Scientist: The target is the N-acetyltransferase GCN5 from Bacilli: MTIADYDQAYALWEKTPGMHLQSLDNSRAGIQRVIDRNPDLCFVAEEKNRIVATVLGATDGRKGYFYHVAVATEYQKKHIGSHLITQVLAGFKVKKITKVGLFTVINNSAGQEFWQHLGFKERPDIKYFDLDL

The starting nanobody, numbered sequentially, is: EVQLLESGGGEVQPGGSLRLSCAASGFTISDEWMSWYRQAPGKQREWVSTILRSGSTEYAESVKGRFTISRDNAKNTLYLQMSSLRAEDTAVYYCATLDVTNNTLRVGTAKYWGQGTLVTVKP

The predicted pose of the binder on its target:
């Protein structure tokens, strides 16, 4: 993925159920920073110059994270999302990252099932705290 | 010139095993996302399994636990070990190179295709 993909990627995120775009910096400059810091972990899928899937991976050198995992509805049964996630997981392993996490909204049961099918486990034993800066 | 040449197909009884091979030339298979696809008579081609550059593997639900994708980088050869074969596994099997450049997977096509090898599971 490059920043040239931003407009199409953002349009895909806006129509992806359970995509939460309001609490973090999802501007072009914000996404550029994620790509610049994680050039080997940000992928798209395209067909005929149309972006149909995104996976943004990121790491602080300690843990990996998935952001903006989106697959267009008509492509969801074609294993595209799992191919991109498997590639990003391999990229984390090359960087010696041994644990990867993500957040989903509570009412996104389809997204939660997708992650569970890929072998991700829910963590009920931790609380998440944030602060706006 | 790039070539993918499948071999190892044939007739087998239900519950039997076969190993398919795909010899690659003109490129290095460990640099690519390599896949197996199959096409049963009268059906659309379906994805079976993929091995990534890293060696990470994926399988379609219909073949998980029965099929194993692997490669031998010294021989530049992709394999599909098939076991517990069923009548619904009867198809022409193709190896393919997925089109991935600049962190972009191109959907709806493969970069290269093999000619196919027929697997027939007898009733």
């Amino acid at each position: 993925m490059t920043i040239a993909d931003y407009d199409q990627a953002y349009a895909l995120w806006e129509k992806t159920p359970g995509m939460h775009l309001q609490s973090l910096d999802n501007s072009r400059a914000g996404i550029q920073r994620v790509i610049d810091r994680n050039p080997d972990l940000c992928f798209v899928a395209e067909e005929k110059n149309r972006i149909v899937a995104t996976v943004l991976g990121a790491t602080d050198g300690r843990k990996g994270y998935f952001y903006h995992v989106a697959v267009a509805t008509e492509y969801q049964k074609k294993h595209i999302g799992s191919h991109l996630i498997t590639q990003v997981l391999a990229g984390f392993k090359v960087k010696k990252i041994t644990k990867v996490g993500l957040f989903t909204v509570i009412n996104n049961s389809a997204g939660q099932e997708f992650w569970q099918h890929l072998g991700f486990k829910e963590r009920p034993d931790i609380k998440y705290f944030d602060l706006d800066l | 010139e790039v070539q993918l040449l499948e071999s190892g197909g044939g007739e087998v009884q239900p519950g039997g095993s076969l190993r398919l091979s795909c010899a690659a030339s003109g490129f290095t298979i460990s640099d690519e996302w390599m896949s197996w696809y199959r096409q049963a008579p009268g059906k659309q081609r379906e994805w079976v399994s993929t091995i990534l550059r890293s060696g990470s593997t994926e399988y379609a639900e219909s073949v998980k636990g029965r099929f194993t994708i692997s490669r031998d980088n010294a021989k530049n050869t992709l394999y599909l070990q098939m076991s517990s074969l069923r009548a619904e596994d009867t198809a022409v099997y193709y190896c393919a190179t997925l089109d991935v450049t600049n962190n972009t997977l191109r959907v709806g096509t493969a970069k290269y295709w093999g000619q196919g090898t027929l697997v027939t599971v007898k009733p």

Colleague: All the structures and binding effects here come from computation rather than measurement.

Scientist: What happens with Thr50 to Ile and Glu58 to Arg, in the binder's CDR2?

Colleague: The predicted effect is positive, and this design becomes the incumbent. Ile50 rests against the target's helical His83, which threonine only grazed. Arg58 keeps contact with target Thr86 but gives up glutamate's hydrogen bonds to Ser82, His83 and Thr86, while binder Leu105 leaves His83. Isoleucine's extra nonpolar surface may outweigh those losses, though the swaps come together.

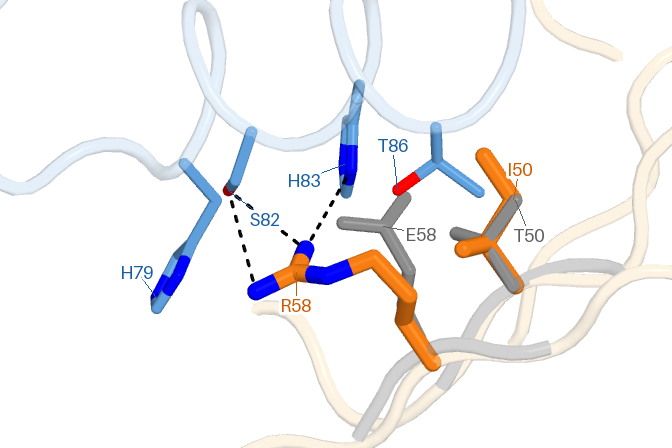
Glu58 to Arg and Thr50 to Ile near target His79, Ser82, His83 and Thr86, with old side chains gray, new ones orange and target residues blue. Throughout, dashed lines are the polar contacts of just the one model drawn; only those that persist from model to model count as bonds in the text.

Scientist: And Arg58 to Asn, with Leu98 to Gly and Asn103 to His in CDR3?

Colleague: A large predicted loss, with no reliable placement of the binder. In the incumbent, Arg58 touches target Thr86 and Leu98 just brushes His83. Asn103 does much more: its backbone hydrogen-bonds to those of target Met1 and Val44, its side chain bonds to the backbone of Pro39 and Cys42, and it lies against Phe43. Disrupting that network is a plausible cause, but it isn't isolated.

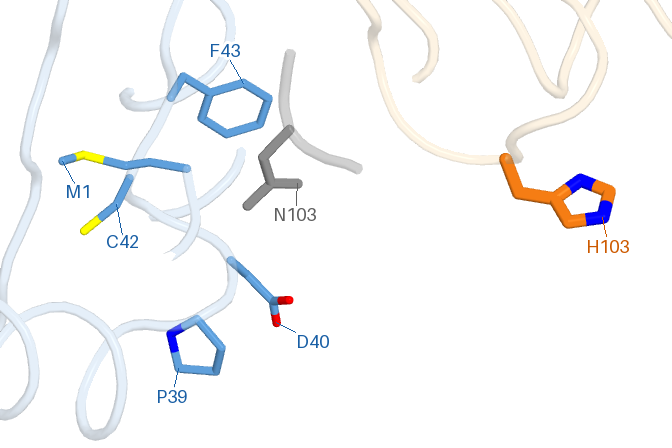
Asn103 to His, overlaid on the incumbent's pose near target Met1, Pro39, Cys42 and Phe43.

Scientist: What about reverting Arg58 to Glu?

Colleague: That brings a predicted gain and is carried forward. Where arginine only leaned on target Thr86, glutamate hydrogen-bonds to Ser82, His83 and Thr86, plus the His83 backbone. Its carboxylate seems to suit this polar patch in the present design. Ile50 is now the sole difference from the start, so that swap also appears helpful.

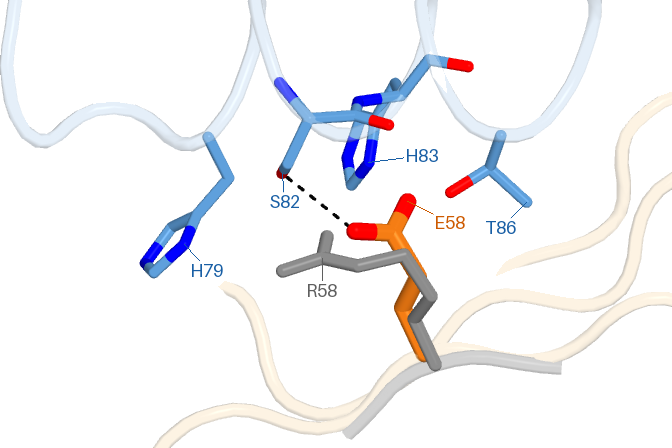
Arg58 to Glu beside target Ser82, His83 and Thr86.

Scientist: How does Glu58 to Ile fare alongside Val107 to Ile in CDR3?

Colleague: The predicted effect is strongly negative. Ile58 touches target His83 and Thr86 but cannot supply glutamate's hydrogen bonds. Ile107 keeps valine's backbone bond to target Glu46 and its packing against Glu47, Tyr75 and Ile80. Elsewhere, binder Asn102 gains a backbone bond to target Met1, and binder Trp33 loses a hydrogen bond to Gln87. Either swap could be responsible.

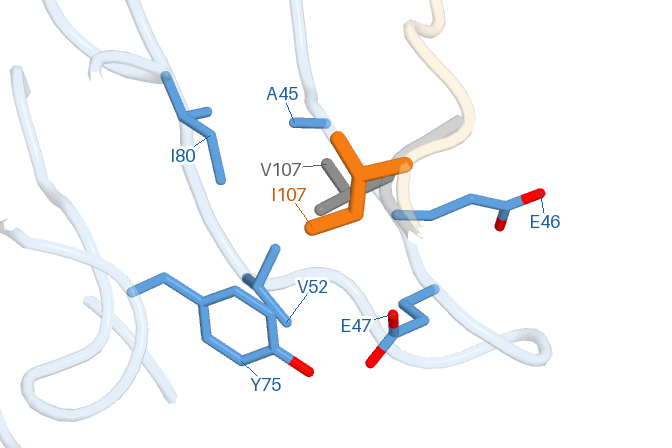
Val107 to Ile among target Glu46, Glu47, Tyr75 and Ile80.

Scientist: What does Asn103 to Leu do alone?

Colleague: It causes a large predicted loss and leaves the pose uncertain. Leucine is about asparagine's size but lacks the amide that reaches the target backbone at Pro39 and Cys42. I infer that this position needs polar groups in a particular geometry.

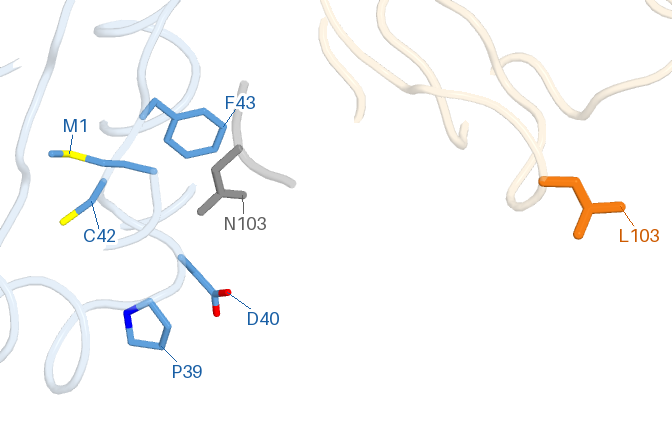
Asn103 to Leu, overlaid on the incumbent's pose near target Pro39, Cys42 and Phe43.

Scientist: And next door in CDR3, Thr104 to Trp?

Colleague: The predicted loss is large. Tryptophan retains threonine's contacts with the target strand at Val44 and Glu46, and adds packing and a hydrogen bond with Asp5. However, binder Asn103 loses its backbone bond to Met1, and binder Trp33 its bond to Gln87. The bulky ring may win its new contact by unsettling others.

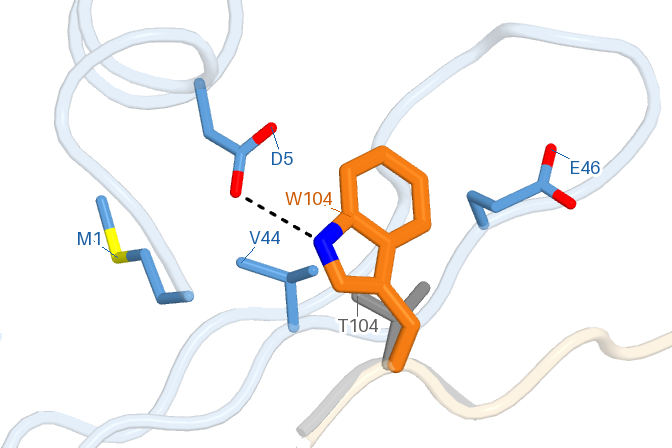
Thr104 to Trp with target Met1, Asp5, Val44 and Glu46.

Scientist: What about Arg106 to Ser in the same loop?

Colleague: The predicted effect is negative. Arginine lies along target Glu46 and forms a salt bridge with it, whereas short, neutral serine hardly reaches it. Binder Val107 picks up packing against Glu46, apparently too little to replace the charge pair.

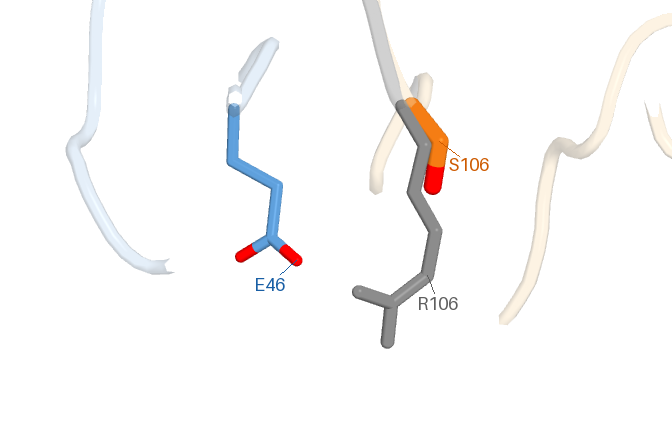
Arg106 to Ser beside target Glu46.

Scientist: Suppose Ser56 to Val in CDR2 comes with Val107 to Ile.

Colleague: That design shows a large predicted loss. Serine only skimmed target Thr86 and Ala90, and Val56 settles against Thr86, while Ile107 keeps the old partners, so the contacts don't explain it. Both designs containing Ile107 fall sharply, hinting at little room for its extra carbon, but neither tests it alone.

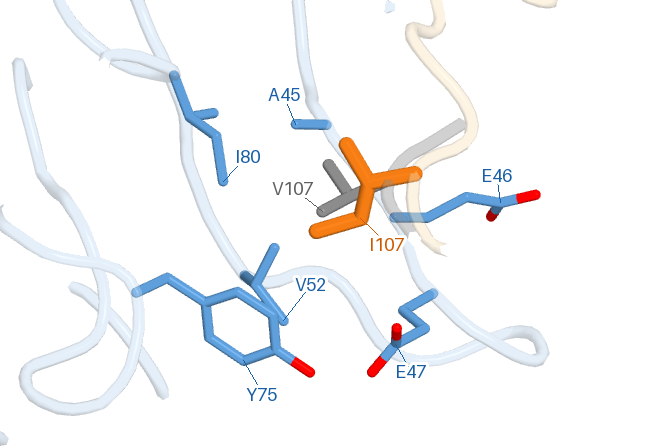
Val107 to Ile near target Glu47, Val52, Tyr75 and Ile80.

Scientist: What follows from Ile50 to Thr and Glu58 to Val in CDR2, plus Leu105 to Tyr in CDR3?

Colleague: A predicted gain, so all three enter the incumbent. Thr50 touches target His83, as isoleucine did, and adds a hydrogen bond to it. Tyr105 preserves leucine's backbone bonds to target Val44 and Glu46 and its contacts with Ala45 and Leu84, and the larger side chain also reaches His83. Val58 drops glutamate's bonds, keeping only contact with target Thr86, while the binder's framework Glu61 gains a hydrogen bond to target His117. The credit belongs to the combination.

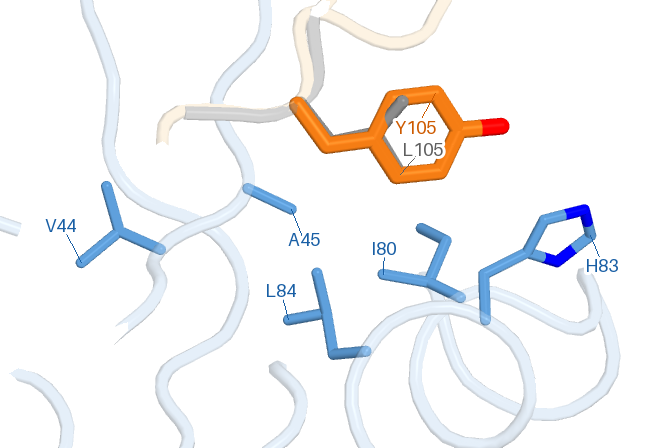
Leu105 to Tyr among target Val44, Ala45, His83 and Leu84.

Scientist: In CDR1, how does Trp33 to Tyr compare?

Colleague: Its predicted effect is sharply negative. Tyrosine still hydrogen-bonds to target Gln87 but loses tryptophan's packing against His83 and Gln87. The broader indole ring probably matters for covering this helix.

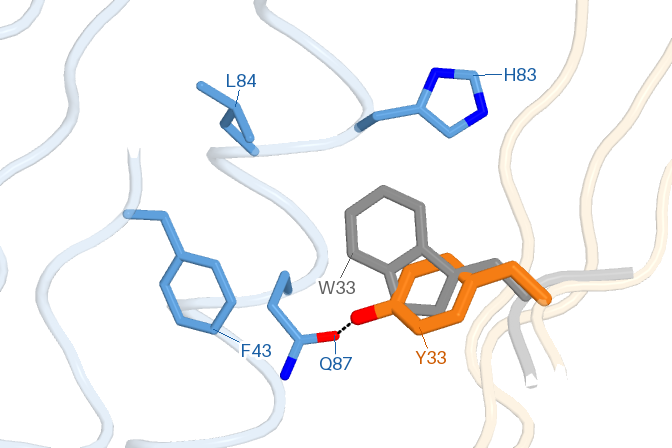
Trp33 to Tyr beside target Phe43, His83, Leu84 and Gln87.

Scientist: And Asn103 to Ile, Thr104 to Val and Val107 to Tyr, all in CDR3?

Colleague: Together they give a large predicted loss, without a trustworthy pose. The amide that bonded to target Pro39 and Cys42 disappears, as does the hydroxyl near Val44 and Glu46, and a big ring replaces the valine beside Tyr75. The earlier leucine result suggests that losing Asn103 could be enough.

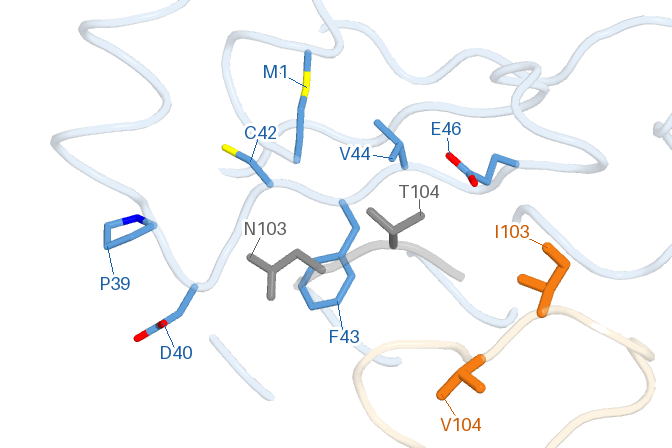
Asn103 to Ile and Thr104 to Val, overlaid on the incumbent's pose near target Pro39, Cys42, Val44 and Glu46.

Scientist: What about Thr57 to Leu in CDR2?

Colleague: The predicted effect is essentially neutral, and the incumbent stays. Either side chain makes only glancing contact with target Thr86, so this position seems peripheral.

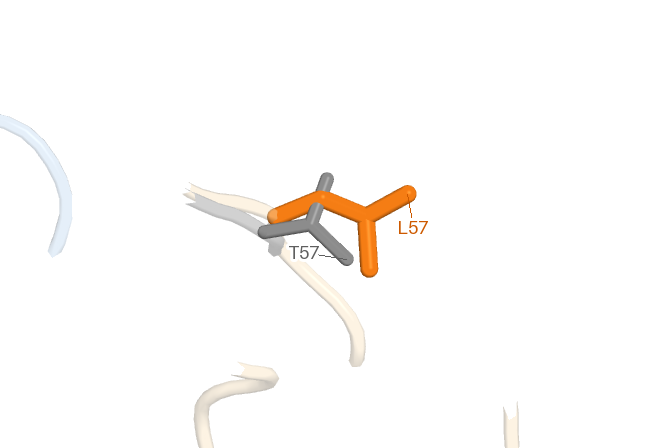
Thr57 to Leu, with no target residue close enough to draw.

Scientist: Take Thr50 to Asn with Tyr105 to Met and Val107 to His.

Colleague: There the predicted loss is large, and the pose is too uncertain to read new contacts. The incumbent meets target His83 through both Thr50 and Tyr105, and Tyr75 and Ile80 through nonpolar Val107. Both patches may suffer, but the swaps can't be separated.

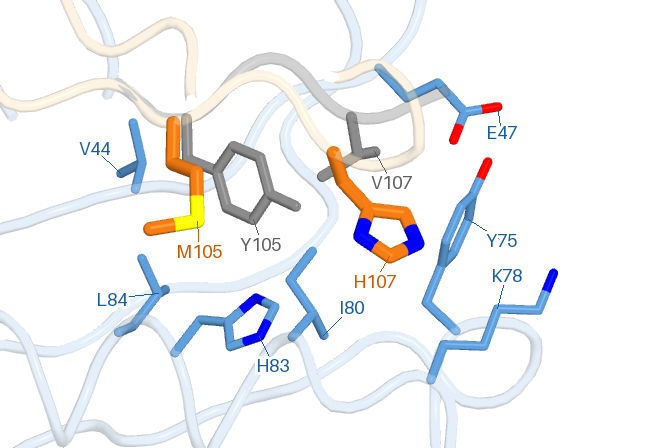
Tyr105 to Met and Val107 to His near target Val44, Tyr75, Ile80 and His83.

Scientist: And Val107 to Lys by itself?

Colleague: A strongly negative predicted effect. Lysine keeps the backbone bond to target Glu46 and contact with Tyr75 and Ile80, but loses Glu47, while binder Val58 newly touches Ser82. A long, charged side chain probably fits this largely nonpolar spot less well than compact valine.

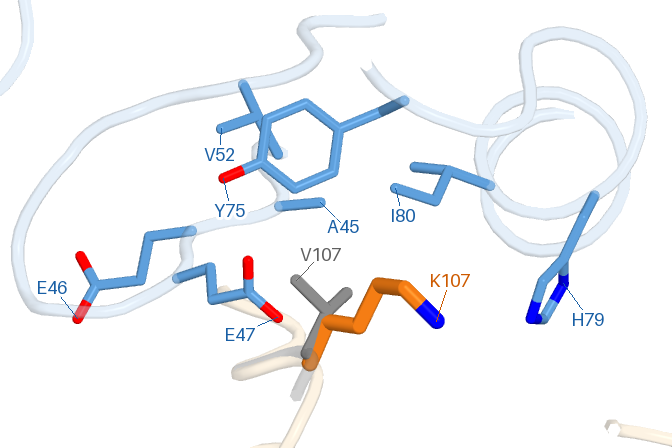
Val107 to Lys among target Glu46, Glu47, Tyr75 and Ile80.

Scientist: What does Val58 to Glu do in this incumbent's CDR2?

Colleague: It produces a large predicted loss. Valine touched only target Thr86; glutamate also contacts Ser82 and His83 and hydrogen-bonds to both. Yet its earlier bonds to Thr86 and the His83 backbone don't return, and binder Glu61 loses its bond to target His117. Glutamate beat arginine alongside Ile50 and Leu105, so its value may depend on the surrounding residues as well as on what it replaces.

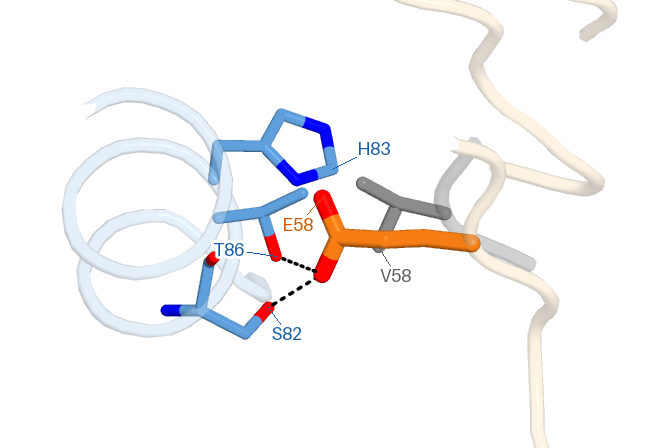
Val58 to Glu beside target Ser82, His83 and Thr86.

Scientist: How about Thr50 to Asp, Asn103 to Asp and Tyr105 to Ile?

Colleague: The predicted effect is heavily negative, and no dependable pose emerges. Unlike Asn103, charged aspartate cannot donate side-chain hydrogen bonds to the target backbone. The other swaps remove the hydroxyl and the ring beside target His83. Any of these might contribute.

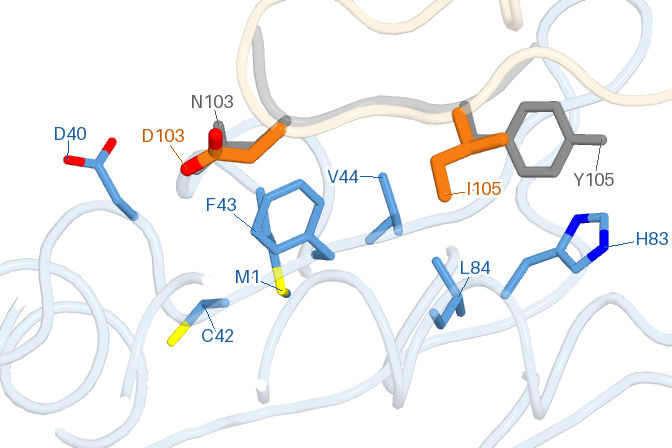
Asn103 to Asp and Tyr105 to Ile near target Cys42, Val44, His83 and Leu84.

Scientist: Which design is best overall?

Colleague: The one whose net swaps are Glu58 to Val and Leu105 to Tyr, with Thr50 restored. It shows a large predicted gain over the start and a confidently modelled interface: EVQLLESGGGEVQPGGSLRLSCAASGFTISDEWMSWYRQAPGKQREWVSTILRSGSTVYAESVKGRFTISRDNAKNTLYLQMSSLRAEDTAVYYCATLDVTNNTYRVGTAKYWGQGTLVTVKP

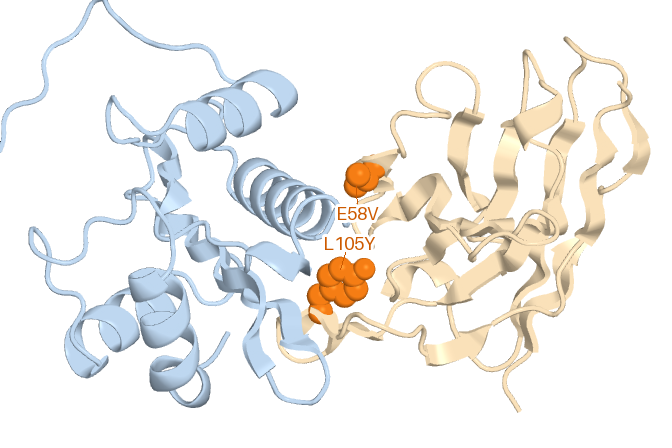
The final complex, with the target pale blue, the binder pale orange and side chains that differ from the start as orange spheres.

Scientist: So what does this target want from a binder?

Colleague: The predictions favor a CDR3 that pairs its backbone with the target strand at Val44 and Glu46. Along that loop, they favor asparagine's amide at 103, a small residue like threonine at 104, arginine's positive charge at 106 and compact valine at 107. Against the target helix around His83, they favor broad Trp33 and the combination of Thr50, Val58 and Tyr105. Binder Trp47 and Leu52 add packing and Glu61 bonds to target His117, though none of these three is varied.

They argue against replacing Asn103, adding bulk at 104, removing the salt bridge at 106, enlarging or charging 107, and shrinking the ring at 33. Position 58 is best judged with its neighbors: alongside Thr50 and Tyr105, valine is favored even though glutamate makes more hydrogen bonds.